Engineer: Which surface does the binder cover? The target is a RidA family protein from an unclassified Micromonospora.

Target sequence: MTITRANPEGLHSTPGYHHVTVVPAGRTAHLAGQCPLDADGTLVGADDVDAQVDQIARNALAALRSVGAGPEHVVRTVIYVVSTDQAVLAQVWRRLLASPLAAAFTTASTLLGVAQLGFTGQLVEVDVTAALPEVP

Starting minibinder: SEELLKKAEDLIDQIKELLKRVDEAGNPKLDETKEILEIMLEIAEKYRDEIKNGEVPDEEDLADQIYDMGKKADDLAEEIEENSQ

The predicted pose of the binder on its target:
């Protein structure tokens, strides 16, 4: 029972993600959109997109760990960035690939710019879906 | 703790060694890999500074993050080896 990730022939080369992720039947964890807030609900990294990415990676890993999953179990991500500048989108992508959450971004992923996110000062949000390992 | 600090410093040393190998390889195919390693170094140095300043609310959580960064570094080491002459 194995998650597979593939880049079929005829599709463009990717910077780390895979075009197709196939998940066998089983339990799925859907994380709420992970935001750059600390445990007290305070924004970490005001006007600092890199610090916001770092906090999101910590939060997403904690959420995954709470259900016995790691970044290798992630099967879908959506990355939202408050920016009209593609260089900022690329900056966020690269930081996620350098983070401890990096394995999550080998899966099917979407990266987009948005006008706003829900918390004051929030510049990044990441949706994560994971296929849970079998529980012994 | 001293063990956690050692883990962070070992990660930093690992990343610095990989950066040296990328520079020695001189292969443009590794330019993006070099950029990722530079960001990883910044993050690992941030972990070390947090540990030294007593700013780690959950040491087991940070140890897990350092471990996951190490796995990423291992993957990049394989890519660097494949593109070295």
């Amino acid at each position: 029972m194995t998650i597979t990730r593939a880049n079929p022939e005829g599709l463009h080369s990717t910077p780390g993600y895979h075009h197709v992720t196939v998940v066998p039947a089983g339990r799925t964890a859907h994380l709420a959109g992970q935001c750059p807030l600390d445990a007290d609900g305070t924004l970490v990294g005001a006007d600092d997109v890199d610090a916001q990415v770092d906090q999101i990676a910590r939060n997403a890993l904690a959420a995954l760990r709470s259900v016995g999953a790691g970044p290798e179990h992630v099967v879908r991500t959506v990355i939202y960035v408050v920016s009209t500048d593609q260089a900022v989108l690329a900056q966020v992508w690269r930081r996620l690939l350098a983070s401890p959450l990096a394995a999550a971004f080998t899966t099917a992923s979407t990266l987009l710019g948005v006008a706003q996110l829900g918390f004051t000062g929030q510049l990044v949000e990441v949706d994560v879906t994971a296929a849970l390992p079998e529980v012994p | 703790s001293e063990e956690l600090l050692k883990k962070a410093e070992d990660l930093i040393d690992q990343i610095k060694e990989l950066l040296k190998r990328v520079d020695e390889a001189g292969n443009p195919k590794l330019d993006e890999t070099k950029e990722i390693l530079e960001i990883m170094l910044e993050i690992a140095e941030k972990y070390r500074d947090e540990i030294k300043n007593g700013e780690v609310p959950d040491e087991e959580d940070l140890a897990d993050q350092i471990y996951d960064m190490g796995k990423k570094a291992d993957d990049l080491a394989e890519e660097i080896e494949e593109n070295s002459q």

Analyst: A largely helical face, where the target's L97, A98, P100 and A102 form a nonpolar patch bordered by D54, R58, R65, R94 and R95. The binder's second and third helices lie across it. All structures and outcomes here are computed predictions, judged at the interface, rather than measurements.

Engineer: What happens with I39Q+M69I?

Analyst: It ranks far worse. On helix 2, glutamine hydrogen-bonds to the target's R95 but gives up isoleucine's contact with A98. On helix 3, I69 still meets the target's P100. Polarity beside the nonpolar patch may be costly, though either mutation could be responsible.

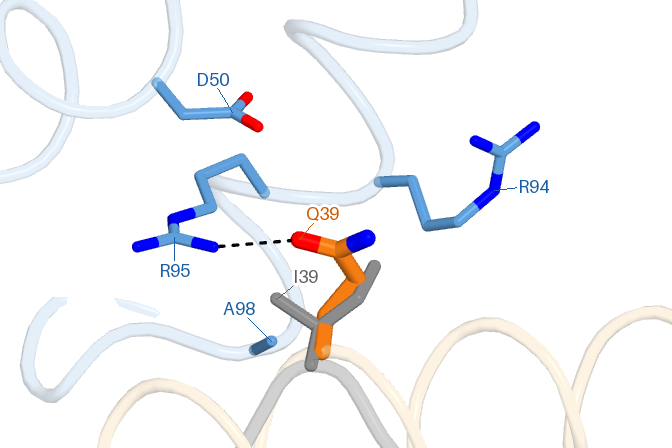
I39Q beside the target's R94, R95 and A98, with the old side chain gray, the new orange and target residues blue. Dashes in these pictures mark polar contacts in a single prediction; the text follows the consensus of the predictions, so the two can differ.

Engineer: And I36Y+E42H?

Analyst: Far worse, with no reliable binding pose. In the parent sequence, I36 nestles against the target's R94, L97 and A98, and E42 pairs with R95. Tyrosine may be too bulky, and histidine removes the negative charge.

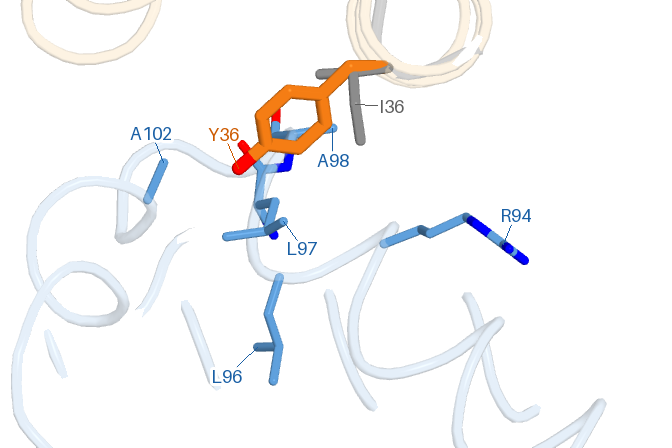
I36Y overlaid on the parent structure, near the target's R94, L97 and A98.

Engineer: How does E35D+I43V fare?

Analyst: It ranks worse. Both side chains shorten: aspartate loses the salt bridge to the target's R94, and valine only grazes D54 and R95, where isoleucine lay against R95 and A98. Reach seems to matter.

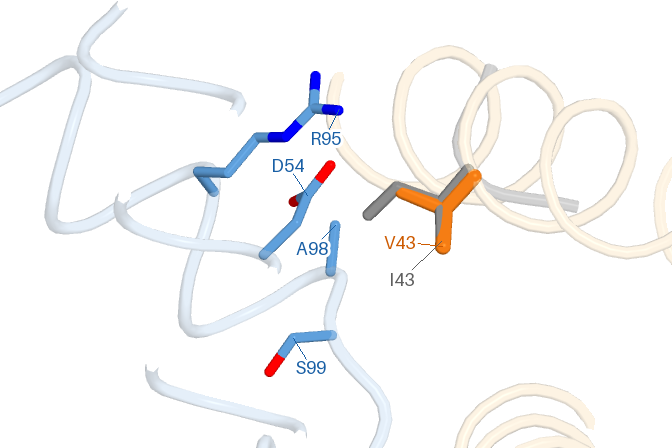
I43V with the target's D54, R95 and A98.

Engineer: What about I39Q+I43N?

Analyst: That ranks far worse, and its placement is uncertain. Both isoleucines cover the target's R95 and A98, so swapping them for amides probably weakens the hydrophobic contact.

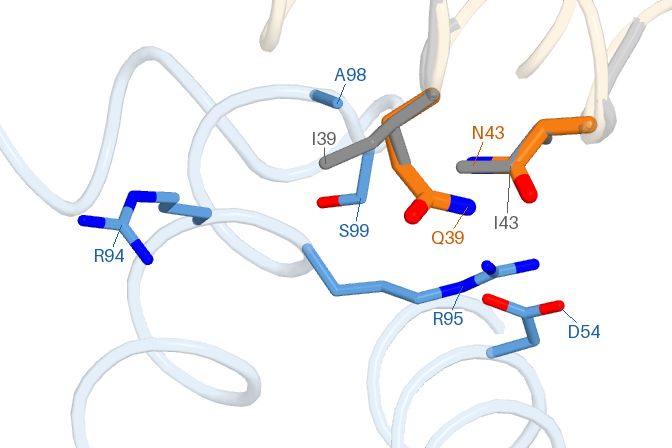
I39Q+I43N overlaid on the parent structure, near the target's R94, R95 and A98.

Engineer: And E35Q+I43V?

Analyst: Worse than the parent sequence. Glutamine reaches the target's R94, but with a hydrogen bond instead of a salt bridge, and valine again loses A98. The shared I43V is a suspect, though it never appears alone.

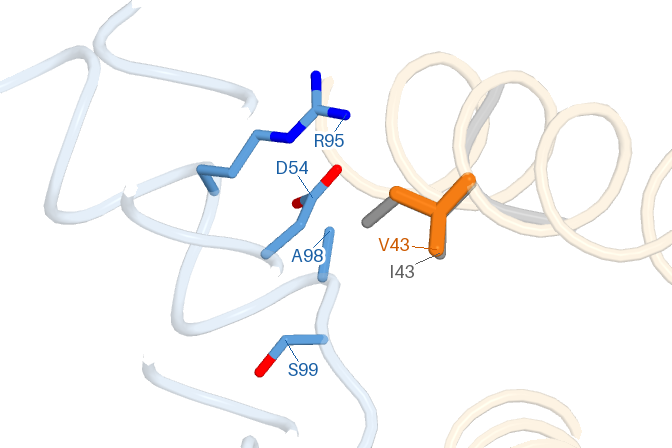
I43V near the target's R95, A98 and S99.

Engineer: What does K16E+K72R do?

Analyst: It ranks about the same, so the parent sequence stays. Position 16, on helix 1, makes no lasting target contact either way. R72 keeps lysine's contact with the target's A102 and adds a hydrogen bond to L97's backbone, without evident benefit.

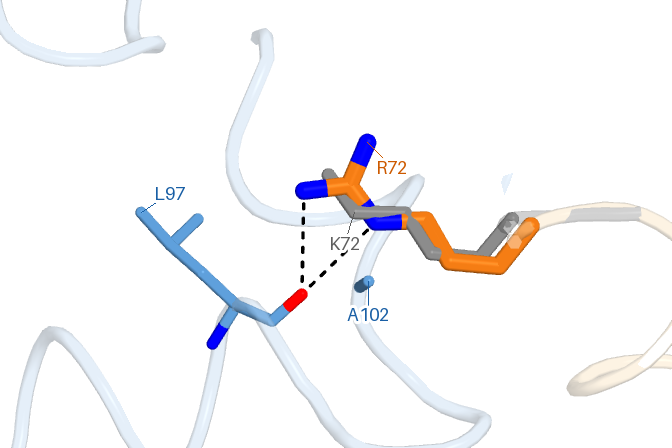
K72R beside the target's L97 and A102.

Engineer: How about L62F+K72G?

Analyst: This ranks better and becomes the parent sequence. Glycine gives up the target's A102, while phenylalanine brushes R58, which leucine did not steadily touch. The binder's Y47 also settles against R58, and its Q65 against the target's L61. That added packing may outweigh the loss.

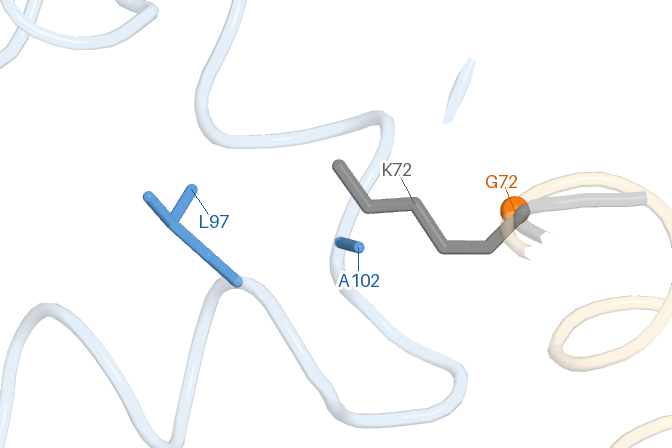
K72G with the target's L97 and A102.

Engineer: And I43F+D68E?

Analyst: The pair ranks worse, despite wider contact. F43 spreads onto the target's D54 and P100, and E68 adds L61 and a salt bridge to R65. However, E68 nears the target's negative E72, and the binder's Y47 leaves R58. Repulsion or crowding could explain it.

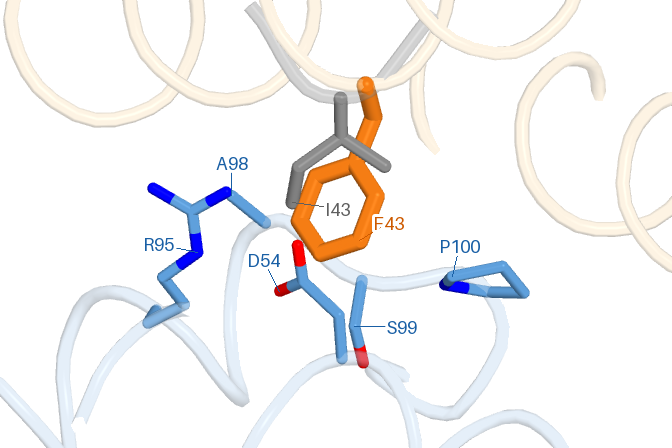
I43F among the target's D54, R95, A98 and P100.

Engineer: What comes of E35D+K46Y?

Analyst: A far worse ranking, and no trustworthy pose. The parent's E35 and K46 form salt bridges with the target's R94 and D54. A shorter acid and an uncharged ring plausibly undo both.

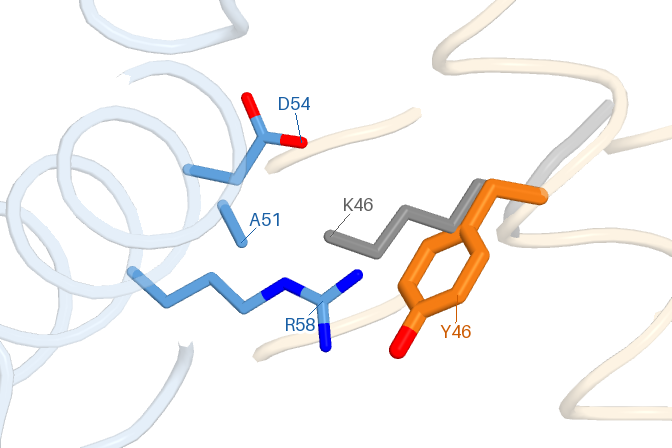
K46Y overlaid on the parent structure, near the target's D54 and R58.

Engineer: How does D68Y+G72R compare?

Analyst: It ranks better, and both mutations carry forward. Tyrosine keeps aspartate's contacts with the target's P71 and P100 and adds L61, nonpolar surfaces suited to a ring. Arginine regains A102 and hydrogen-bonds to L97's backbone. Since K72R made little difference earlier, tyrosine may matter more, but this trial cannot separate them.

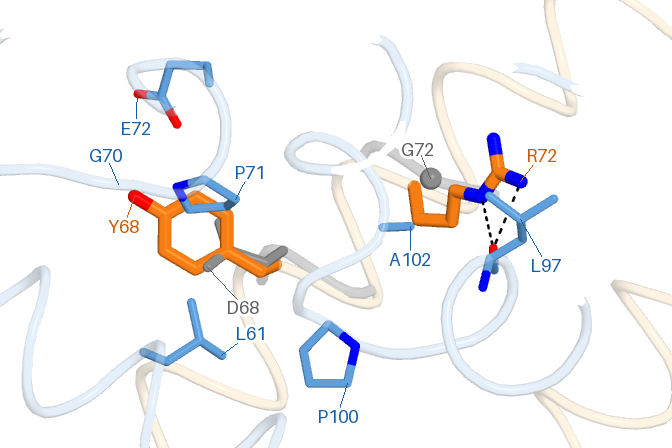
D68Y+G72R with the target's L61, P71, L97, P100 and A102.

Engineer: What about I39A+D61S?

Analyst: The ranking is essentially unchanged, and neither is kept. Alanine only skims the target's R95 and A98, and serine drops the salt bridge to R65. Apparently neither isoleucine's bulk here nor that charge pair is essential.

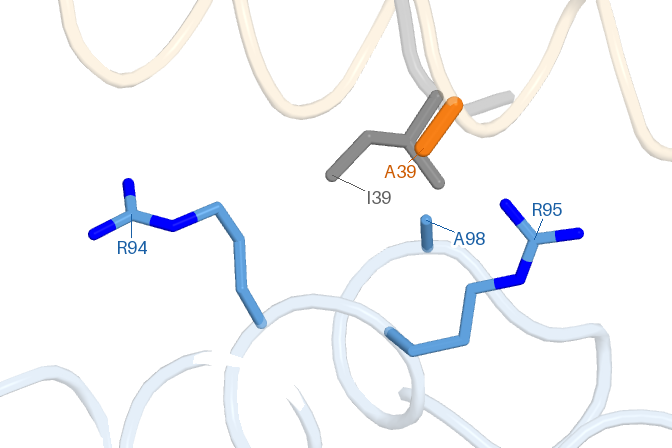
I39A near the target's R94, R95 and A98.

Engineer: And Q65A+M69K?

Analyst: Far worse. Alanine still touches the target's P100 but loses glutamine's packing and hydrogen bond with R58. Lysine trades methionine's S99 contact for a hydrogen bond to A98's backbone, bringing charge beside P100, where it may be poorly accommodated.

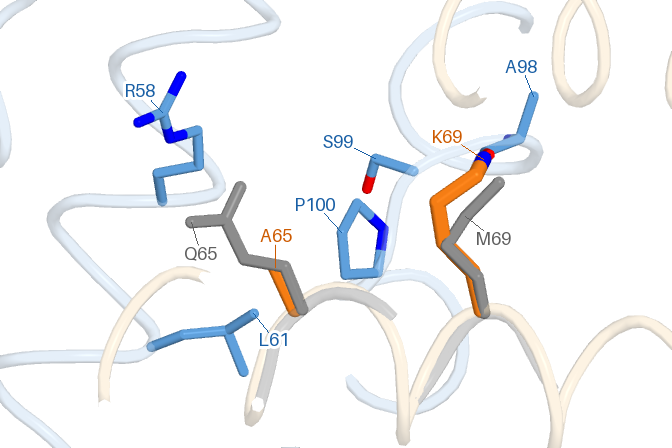
Q65A+M69K with the target's R58, A98, S99 and P100.

Engineer: Where does E35F+M40I land?

Analyst: It ranks far worse. Phenylalanine rests on the target's R94, which glutamate now scarcely touches, and isoleucine meets A98 as methionine did. But the binder's I36 loses R94 and L97, and I43 loses A98, suggesting that helix 2 sits less snugly.

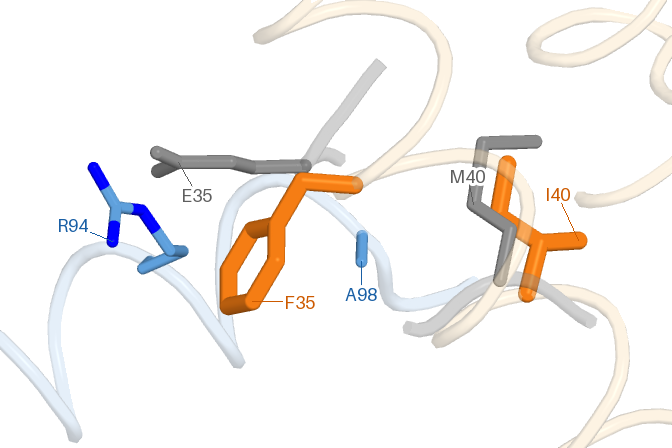
E35F+M40I beside the target's R94 and A98.

Engineer: How about M40E+Y47W?

Analyst: That ranks worse. Tryptophan leans on the target's P100, which tyrosine only brushed. Glutamate keeps methionine's A98 contact, but the binder's I43 loses its own. A charge against that nonpolar spot is a plausible cost.

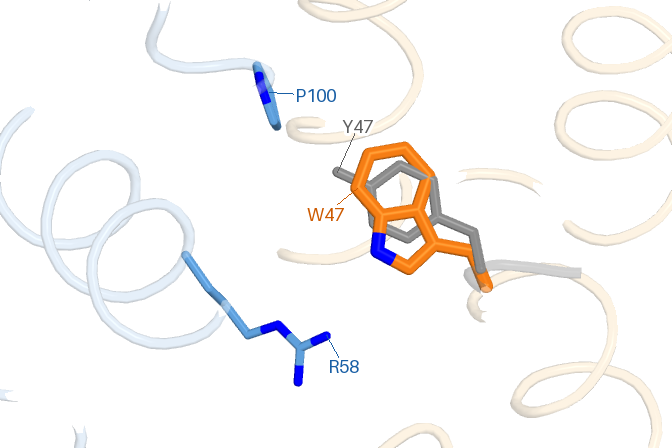
Y47W with the target's R58 and P100.

Engineer: What happens with Y47K+Q65K?

Analyst: The design ranks far worse. K47 loses tyrosine's light contacts, and K65 keeps the target's P100 but lets go of R58. The binder's K46 also parts from D54. Added positive charge near R58 is probably unfavorable.

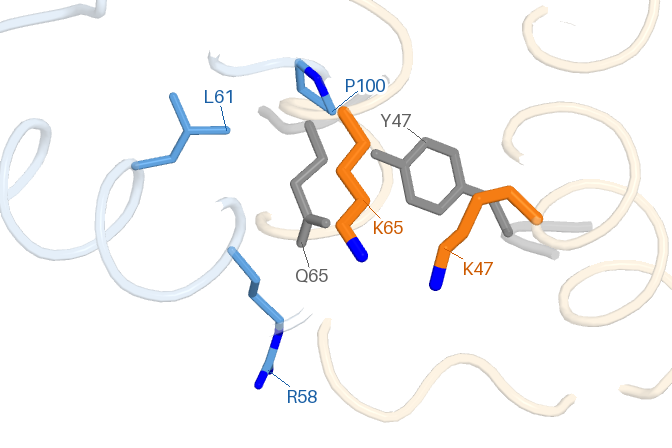
Y47K+Q65K near the target's R58, L61 and P100.

Engineer: And F62W+Q65M?

Analyst: It ranks better and is kept. Tryptophan lies against the target's R58, where phenylalanine only grazed it. Methionine loses glutamine's hydrogen bond but still spans R58 and P100, while the binder's D61 replaces E50 as R58's salt-bridge partner. Arginine's long stem and flat tip offer packing surface, which likely suits both new residues.

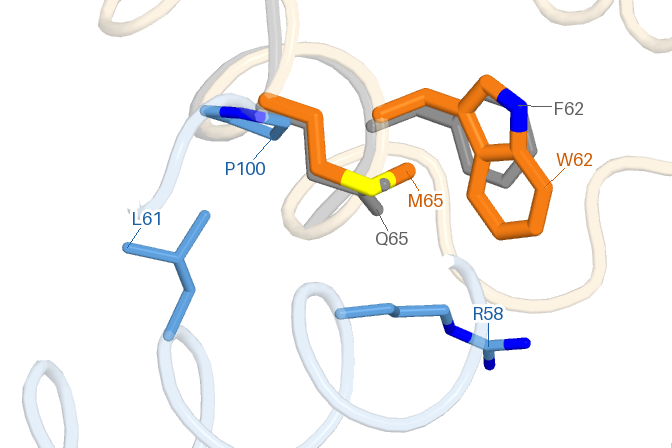
F62W+Q65M with the target's R58, L61 and P100.

Engineer: Which design is best overall?

Analyst: That one, carrying L62W+Q65M+D68Y+K72R relative to the start. It ranks far better than the starting design, with a confidently predicted interface.

Final sequence: SEELLKKAEDLIDQIKELLKRVDEAGNPKLDETKEILEIMLEIAEKYRDEIKNGEVPDEEDWADMIYYMGKRADDLAEEIEENSQ

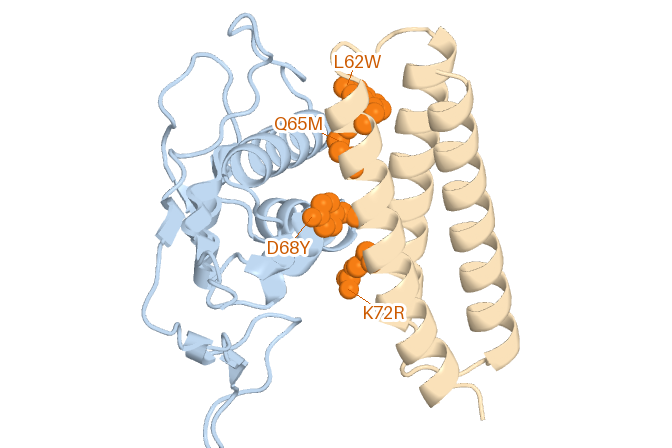
The final complex, with the target pale blue, the binder pale orange and changed side chains as orange spheres.

Engineer: So what does this target want from a binder?

Analyst: On helix 2, the predictions favor nonpolar I36, M40 and I43 over the target's A98, with E35, E42 and K46 positioned to pair with R94, R95 and D54. Binder position 39 appears to tolerate alanine.

On helix 3, they favor large, uncharged side chains: an aromatic at 62 against the target's R58, methionines at 65 and 69 over P100, and tyrosine at 68 across L61 and P71. The binder's R72 reaches L97's backbone, though that bond seems optional.

They disfavor polar or charged replacements over A98 and P100, extra lysines near R58, shortening the binder's 35, 43 or 65, and rings at 36 or 43. Because the mutations come in pairs, each single-position preference remains an inference.